The target was UPF0102 protein COU86_00570 from Candidatus Roizmanbacteria.

Target sequence: MGKNNLVTGKIGENLSASYLIDHGFEIINRNFYSRWGEIDLIAKKDNKVYFFEVKTRIGTDKGQPYEAVNYYKLIGLKRAINYYLLKNKLNDCKLSLEIISVELNSDKSLKKLKIYQGPEMR

Starting minibinder sequence: MEKQYTALISKIKGNSLSLIRAYKGKDEDAVIEKAKKFAKKQPDDMIASIYAYEKDDDGKSYEFKEEKLKFLKKKKKK

Backbone model:
Amino acid sequence: MGKNNLVTGKIGENLSASYLIDHGFEIINRNFYSRWGEIDLIAKKDNKVYFFEVKTRIGTDKGQPYEAVNYYKLIGLKRAINYYLLKNKLNDCKLSLEIISVELNSDKSLKKLKIYQGPEMR
Amino acid sequence: MEKQYTALISKIKGNSLSLIRAYKGKDEDAVIEKAKKFAKKQPDDMIASIYAYEKDDDGKSYEFKEEKLKFLKKKKKK
């Protein structure tokens, strides 16, 4: 159960990275770790830095609200972004925090991939 | 010791925040002023989250302050 969830998540991240590359993004980092949380993908396009949280599901999983990020997760993501800025000496930048929703078929092939800008506040 | 400040600037759209700009610097007033100038020029309602960090002797950064500034547009009348 947990091992399959890790494999599913990795498949989703790989599909997301491939999708971003195909759409003109340059992948800067994957799985950027901070003490407040991890940023799944960091990419650049058109002089803008994108921070992506990837959520992967098989079919229609219930109880995983891909449209909403709980308050504590949002705090963690913002603080991980701050850590990235501090570590990489970025003083002024355009940026975005976005959610990539990856839906897989039961055979783990891609069913749907959608990007949402701005996680919902709770 | 060494203090640094960041501003994370977001558009407010209903129940969601769209992060669009960041500033970082060692002068708190300068970071806040940049955030204010940017946010006030945007057509959307905006929020700026201002964070302050200090490095310890081991080089780890610790947040010691968070402040939120809201920039709400007036409603238009016909």
């Amino acid at each position: 159960m947990g091992k399959n969830n890790l494999v599913t998540g990795k498949i989703g991240e790989n599909l997301s990275a491939s999708y971003l590359i195909d759409h003109g993004f340059e992948i800067i980092n994957r799985n950027f770790y901070s003490r407040w949380g991890e940023i799944d993908l960091i990419a650049k396009k058109d002089n803008k830095v994108y921070f992506f949280e990837v959520k992967t599901r098989i079919g229609t999983d219930k109880g995983q609200p891909y449209e909403a990020v709980n308050y504590y997760k949002l705090i963690g993501l913002k603080r991980a972004i701050n850590y990235y800025l501090l570590k990489n000496k970025l003083n002024d930048c355009k940026l975005s925090l976005e959610i990539i929703s990856v839906e897989l078929n039961s055979d783990k092939s891609l069913k749907k991939l959608k990007i949402y800008q701005g996680p919902e506040m709770r | 010791m060494e203090k640094q400040y960041t501003a994370l600037i977001s558009k407010i759209k209903g129940n969601s925040l769209s992060l669009i700009r960041a500033y970082k610097g060692k002068d708190e007033d300068a970071v806040i002023e940049k955030a204010k100038k940017f946010a006030k020029k945007q057509p959307d309602d905006m929020i700026a989250s201002i964070y302050a960090y200090e490095k310890d002797d081991d080089g780890k950064s610790y947040e010691f302050k968070e402040e939120k500034l809201k920039f709400l547009k007036k409603k238009k009348k016909k």

All structures were computed, and every statement about binding rests on a predicted assessment of the interface rather than a measurement.

The first design combined L19Q and E66R. Binder L19, on strand 2, had packed against target L95 and L97, and E66, on strand 4, had formed a salt bridge with target R79. Predicted affinity decreased sharply, and the starting sequence remained the baseline. No reliable complex was obtained. A polar amide among leucines and a positive charge facing arginine could each have been responsible.

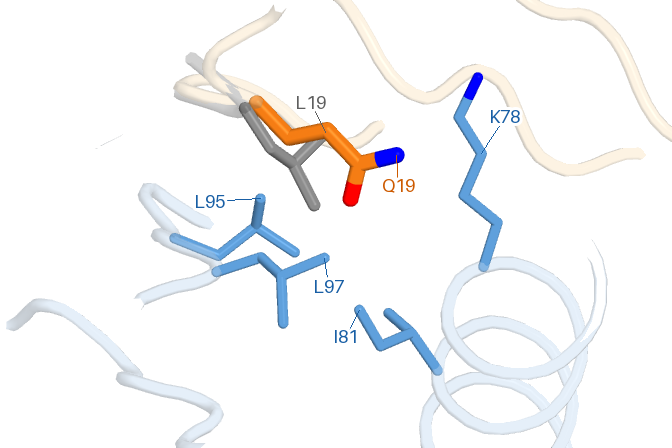
L19Q is overlaid on the earlier pose near target K78, I81, L95 and L97, with the old side chain gray, the new one orange and target residues blue. In every panel, a dashed line is a polar contact in that particular model; the discussion ignores those that don't recur across predictions.

L17T and K24R altered strand 2. Binder L17 had packed on target M121 and made a backbone hydrogen bond with P119; K24 had lain against target L85, L86, K89, L90 and N91, hydrogen bonding to N91. Predicted affinity was essentially unchanged, and the baseline was kept. T17 only grazed the target, while R24 preserved the N91 bonds. New packing of binder F64 on target W36 and R79 may have offset the loss of the salt bridges to R79.

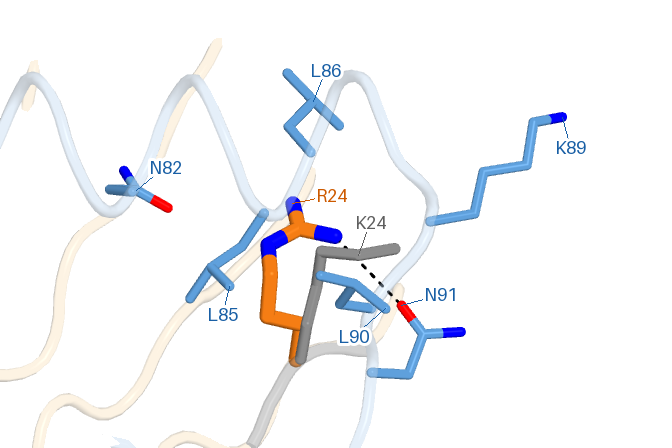
K24R is shown with target L85, L86, K89, L90 and N91.

The next design paired K24E, at the same site beside target N91, with R21K. Binder R21 had formed a salt bridge with target D92 and packed on K94. The pair was predicted to weaken binding greatly and was discarded. The binder could not be placed with confidence. Lysine may have replaced arginine poorly, or glutamate may have been unfavorable near target D92.

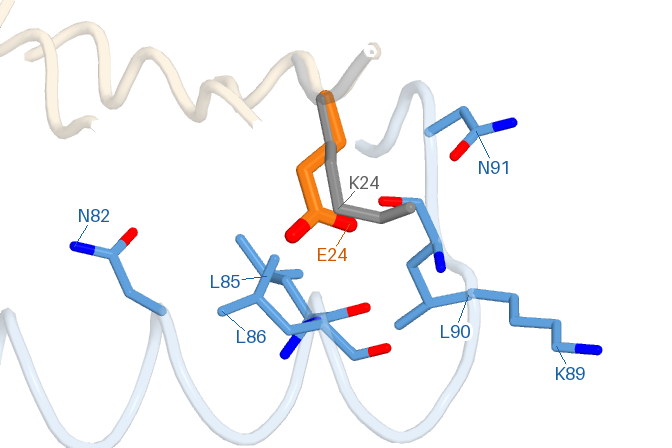
K24E is overlaid on the earlier pose near target L85, L86, K89, L90 and N91.

L8E replaced a strand 1 leucine that had packed against K78 and N82 of a target helix. Predicted affinity decreased steeply, and the baseline stood. No dependable pose emerged. Despite the nearby positive charge, this site probably needed nonpolar packing and penalized a partly buried carboxylate.

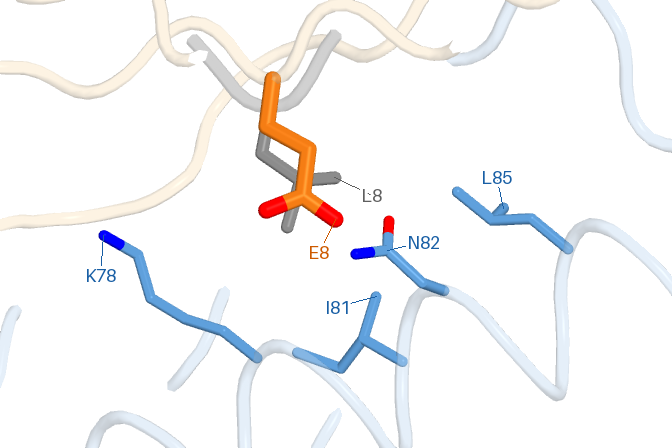
L8E is overlaid on the earlier pose near target K78, I81, N82 and L85.

K24V was combined with E63M, which replaced a strand 4 glutamate salt-bridged to target R79. These mutations were predicted to weaken binding substantially and were dropped. V24 kept the backbone bond to target N91, but M63 scarcely reached R79. Binder E66 also lost its bridge to R79, and T6 its hydrogen bond to target N82. Lost charge pairing was a plausible contributor, although the L17T/K24R design had tolerated losing the same bridges.

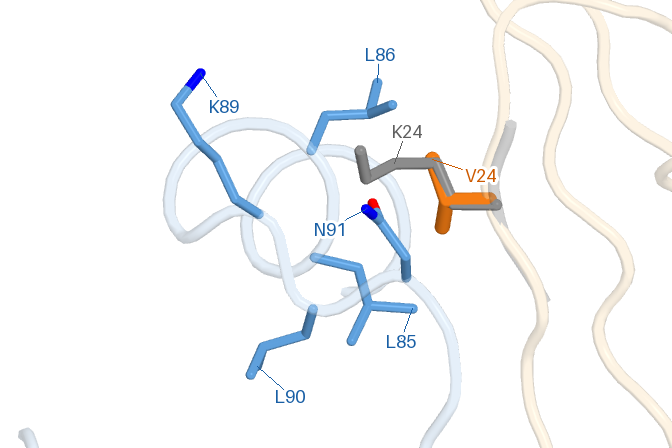
K24V is shown with target L85, L86, K89, L90 and N91.

L19V and E63F revisited the binder leucine on target L95 and L97 and the glutamate paired with target R79. A large decrease in predicted affinity followed, leaving the baseline unchanged. The model gave no trustworthy arrangement. Valine may have been too short for the hydrophobic patch, and phenylalanine could not supply a negative charge.

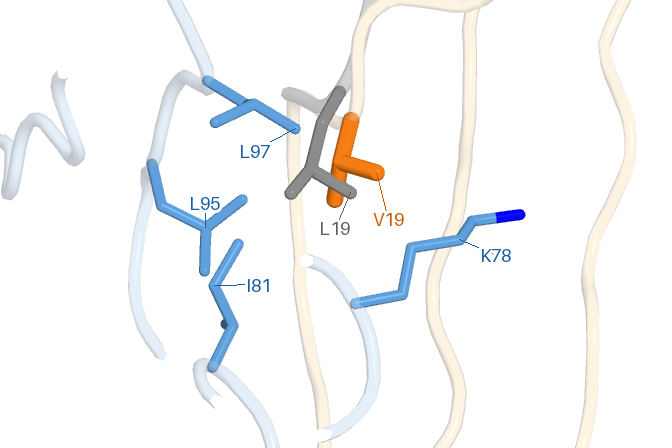
L19V is overlaid on the earlier pose near target K78, I81, L95 and L97.

E66D shortened the other binder glutamate paired with target R79. It was predicted to weaken binding and was not retained. D66 still formed the salt bridge, while binder R21 lost its packing on target K94. The shorter side chain may have shifted the binder slightly, suggesting that reach mattered as well as charge.

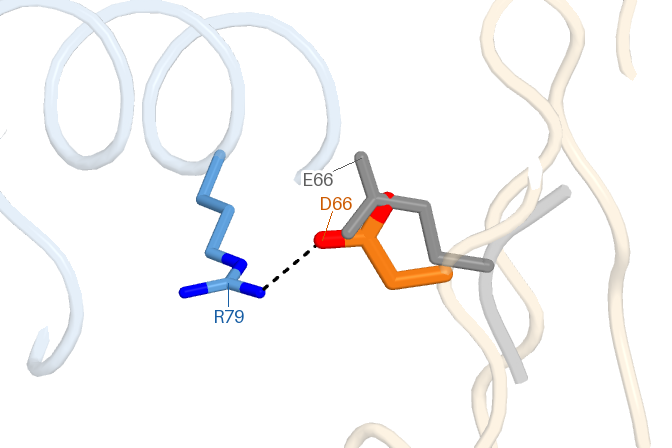
E66D is shown with target R79.

L17A trimmed the binder leucine that had contacted target P119 and M121. Predicted affinity increased, and this design became the baseline. A17 only brushed target P119 and E120; binder R21 gained packing on target C93, and L19 lost contact with target L97. These contacts did not explain the gain well, though a smaller residue may have let strand 2 settle differently.

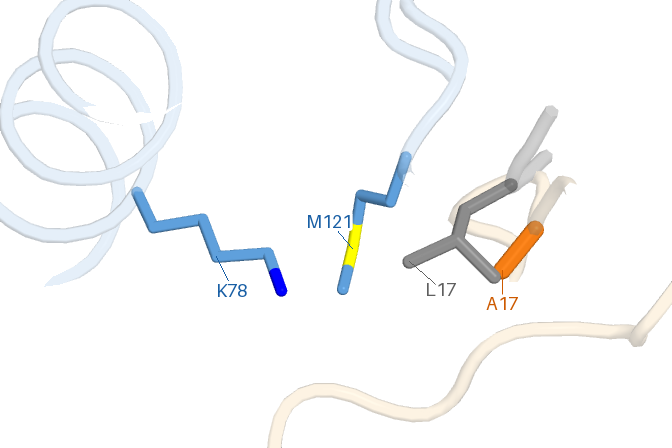
L17A is shown with target K78 and M121.

T6Q and S18E came next. Binder T6, on strand 1, had packed against and hydrogen bonded to target N82, and S18, on strand 2, had rested on target Q117. Together they were predicted to weaken binding severely, so neither was kept. The pose was too uncertain to interpret. Either longer side chain might have crowded the interface.

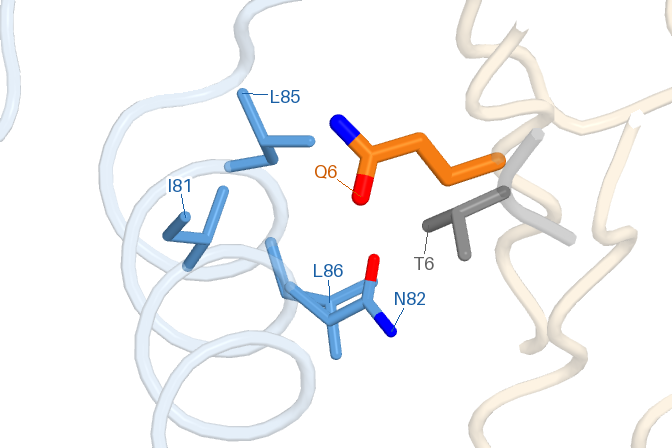
T6Q is overlaid on the earlier pose near target I81, N82, L85 and L86.

K24A removed the long binder side chain lying between target L85 and N91, while S61T modified a strand 4 serine whose backbone bonded to target R35. The combination was predicted to strengthen binding and was adopted as the baseline. A24 retained only the backbone bond to target N91. T61 kept its R35 bond and added packing on target W36, and binder T6 reached target L86. The added nonpolar contact may have helped, but neither mutation was tested alone.

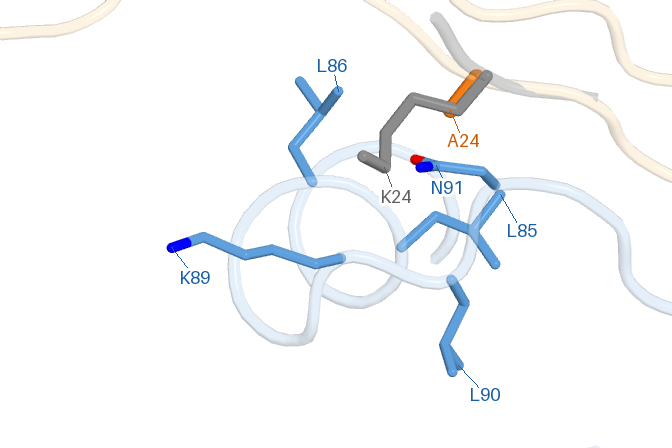
K24A is shown with target L85, L86, K89, L90 and N91.

R21Y and A24H replaced the binder arginine paired with target D92 and the alanine bonded to target N91. Predicted affinity decreased markedly, and both were rejected. Y21 hydrogen bonded to target D92, H24 packed on target L86 and N91, and binder K34 formed a new salt bridge with D92. These additions apparently did not compensate for losing the arginine, although histidine could also have been at fault.

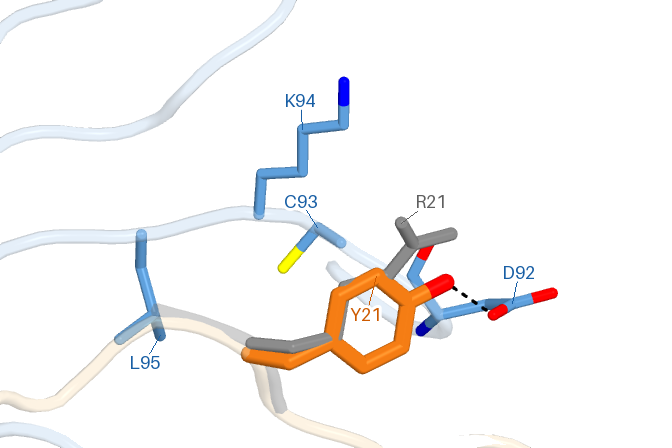
R21Y is shown with target D92, C93, K94 and L95.

A24Y and T61F placed aromatic rings at the binder positions touching target N91 and target R35 and W36, respectively. Binding was predicted to stay about the same, and the baseline was retained. Y24 packed on target L86, K89, L90 and N91, while F61 left W36 for target Y83 and L86. Binder Y53 lost its L86 contact, so the rings may largely have exchanged one packing arrangement for another.

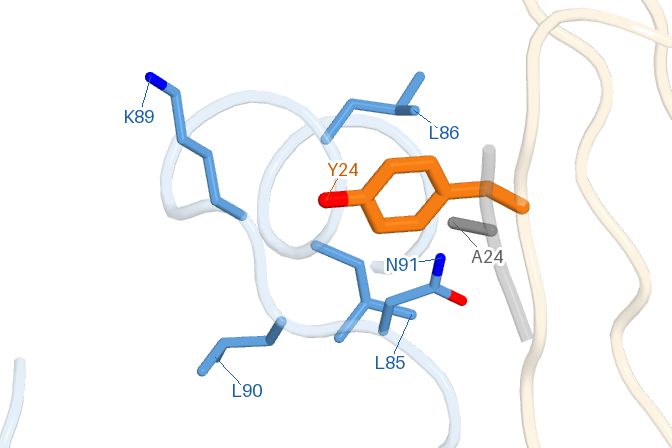
A24Y is shown with target L85, L86, K89, L90 and N91.

T6V was paired with S16K. Binder T6 had hydrogen bonded to target N82 and packed on N82 and L86; S16, on strand 2, had only skimmed target E120 and R122. Predicted affinity increased, and both mutations entered the baseline. V6 kept the packing without the hydrogen bond, K16 lay against target E120, and binder Y51 gained contact with target R79. A nonpolar group beside leucine and a positive charge near glutamate were both plausible benefits.

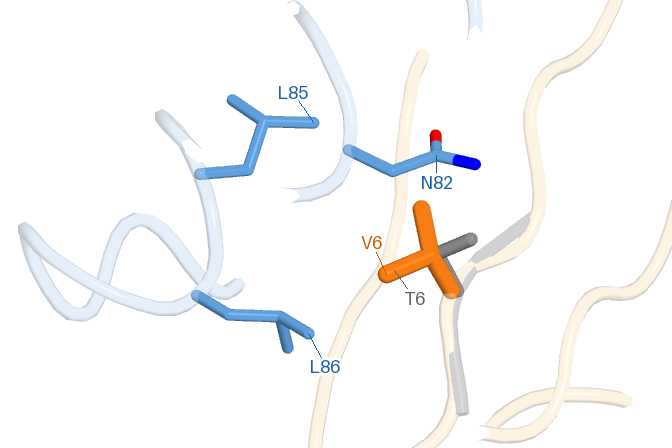
T6V is shown with target N82, L85 and L86.

G25F added a ring to strand 2, where the glycine had hardly contacted target N91. Predicted affinity held steady, and the mutation was not carried forward. F25 remained just as peripheral, probably leaving the ring little to pack against.

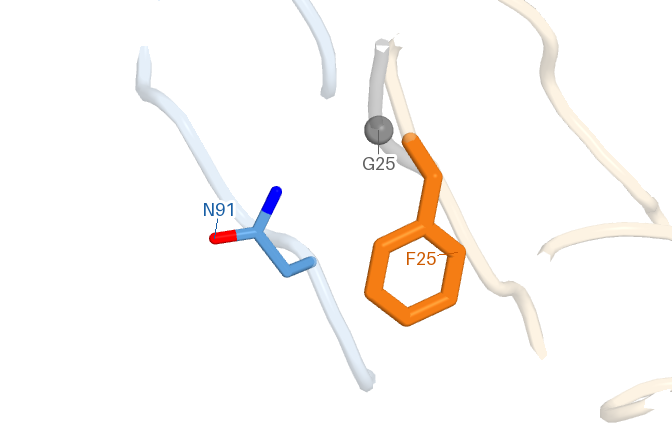
G25F is shown with target N91.

A17D and Y51T changed the binder alanine, by then resting on target M121, and a strand 3 tyrosine packed on target R79 and N82. Little change in binding was predicted, so the baseline stayed. D17 packed on target L74 and formed a salt bridge with K78, whereas T51 nearly lost contact. The gain and loss may have cancelled.

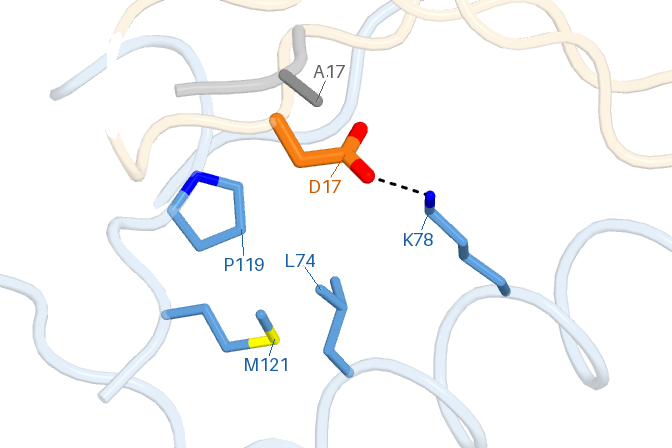
A17D is shown with target L74, K78, P119 and M121.

L8Y and K16H replaced the binder leucine on target K78 and N82 and the lysine on target E120. The design was predicted to weaken binding drastically and was set aside. No credible pose was found. Tyrosine may have been too bulky against the helix, and histidine would have offered little positive charge.

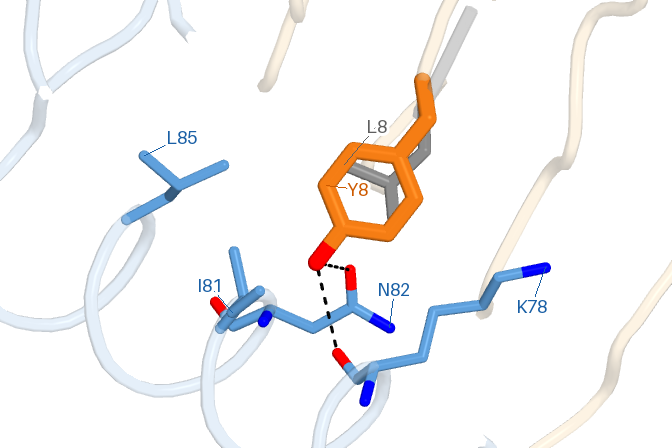
L8Y is overlaid on the earlier pose near target K78, I81, N82 and L85.

A24S and T61S changed the binder residues bonded through their backbones to target N91 and R35. Predicted affinity remained similar, and neither was adopted. Both bonds persisted; S24 added a hydrogen bond to the backbone of target L90, and S61 lost the packing on target W36. That packing was therefore either minor or offset by the new bond.

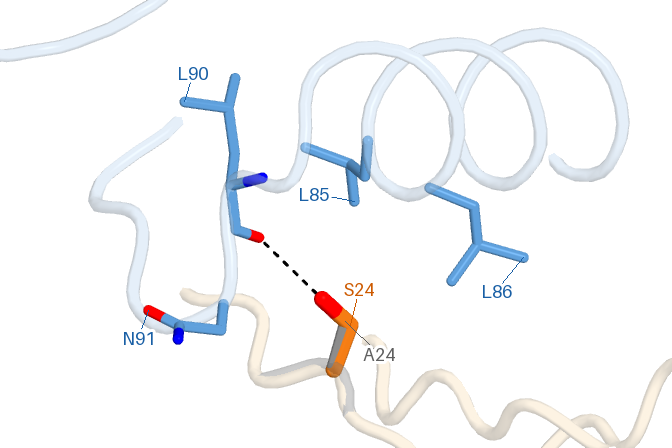
A24S is shown with target L85, L86, L90 and N91.

The best design carried T6V, S16K, L17A, K24A and S61T. Its modelled interface was confident, and its predicted affinity was far higher than at the start.

Final sequence: MEKQYVALISKIKGNKASLIRAYAGKDEDAVIEKAKKFAKKQPDDMIASIYAYEKDDDGKTYEFKEEKLKFLKKKKKK

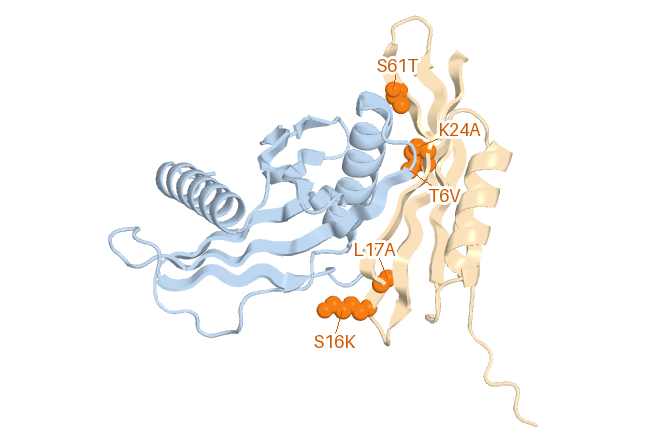
The final complex is shown with the target pale blue, the binder pale orange and the mutated side chains as orange spheres.

Overall, the predictions favored a binder whose strand 2 paired with the target backbone, through binder I20, A22 and A24 to target L95, C93 and N91. Nonpolar binder V6 and L8, together with Y53, covered the target helix around N82 and L86, while binder L19 packed on target L95. The favored charges were binder R21 opposite target D92, full-length glutamates at 63 and 66 opposite target R79, and possibly K16 beside target E120. Alanine sufficed at binder positions 17 and 24, and extra bulk at 24, 25 or 61 brought no predicted benefit.

The clearest changes to avoid were a negative charge at binder position 8 and a shortened acid at 66. Replacing binder L19, R21 or E63 also consistently accompanied large decreases in predicted affinity, although each was only ever changed alongside another mutation.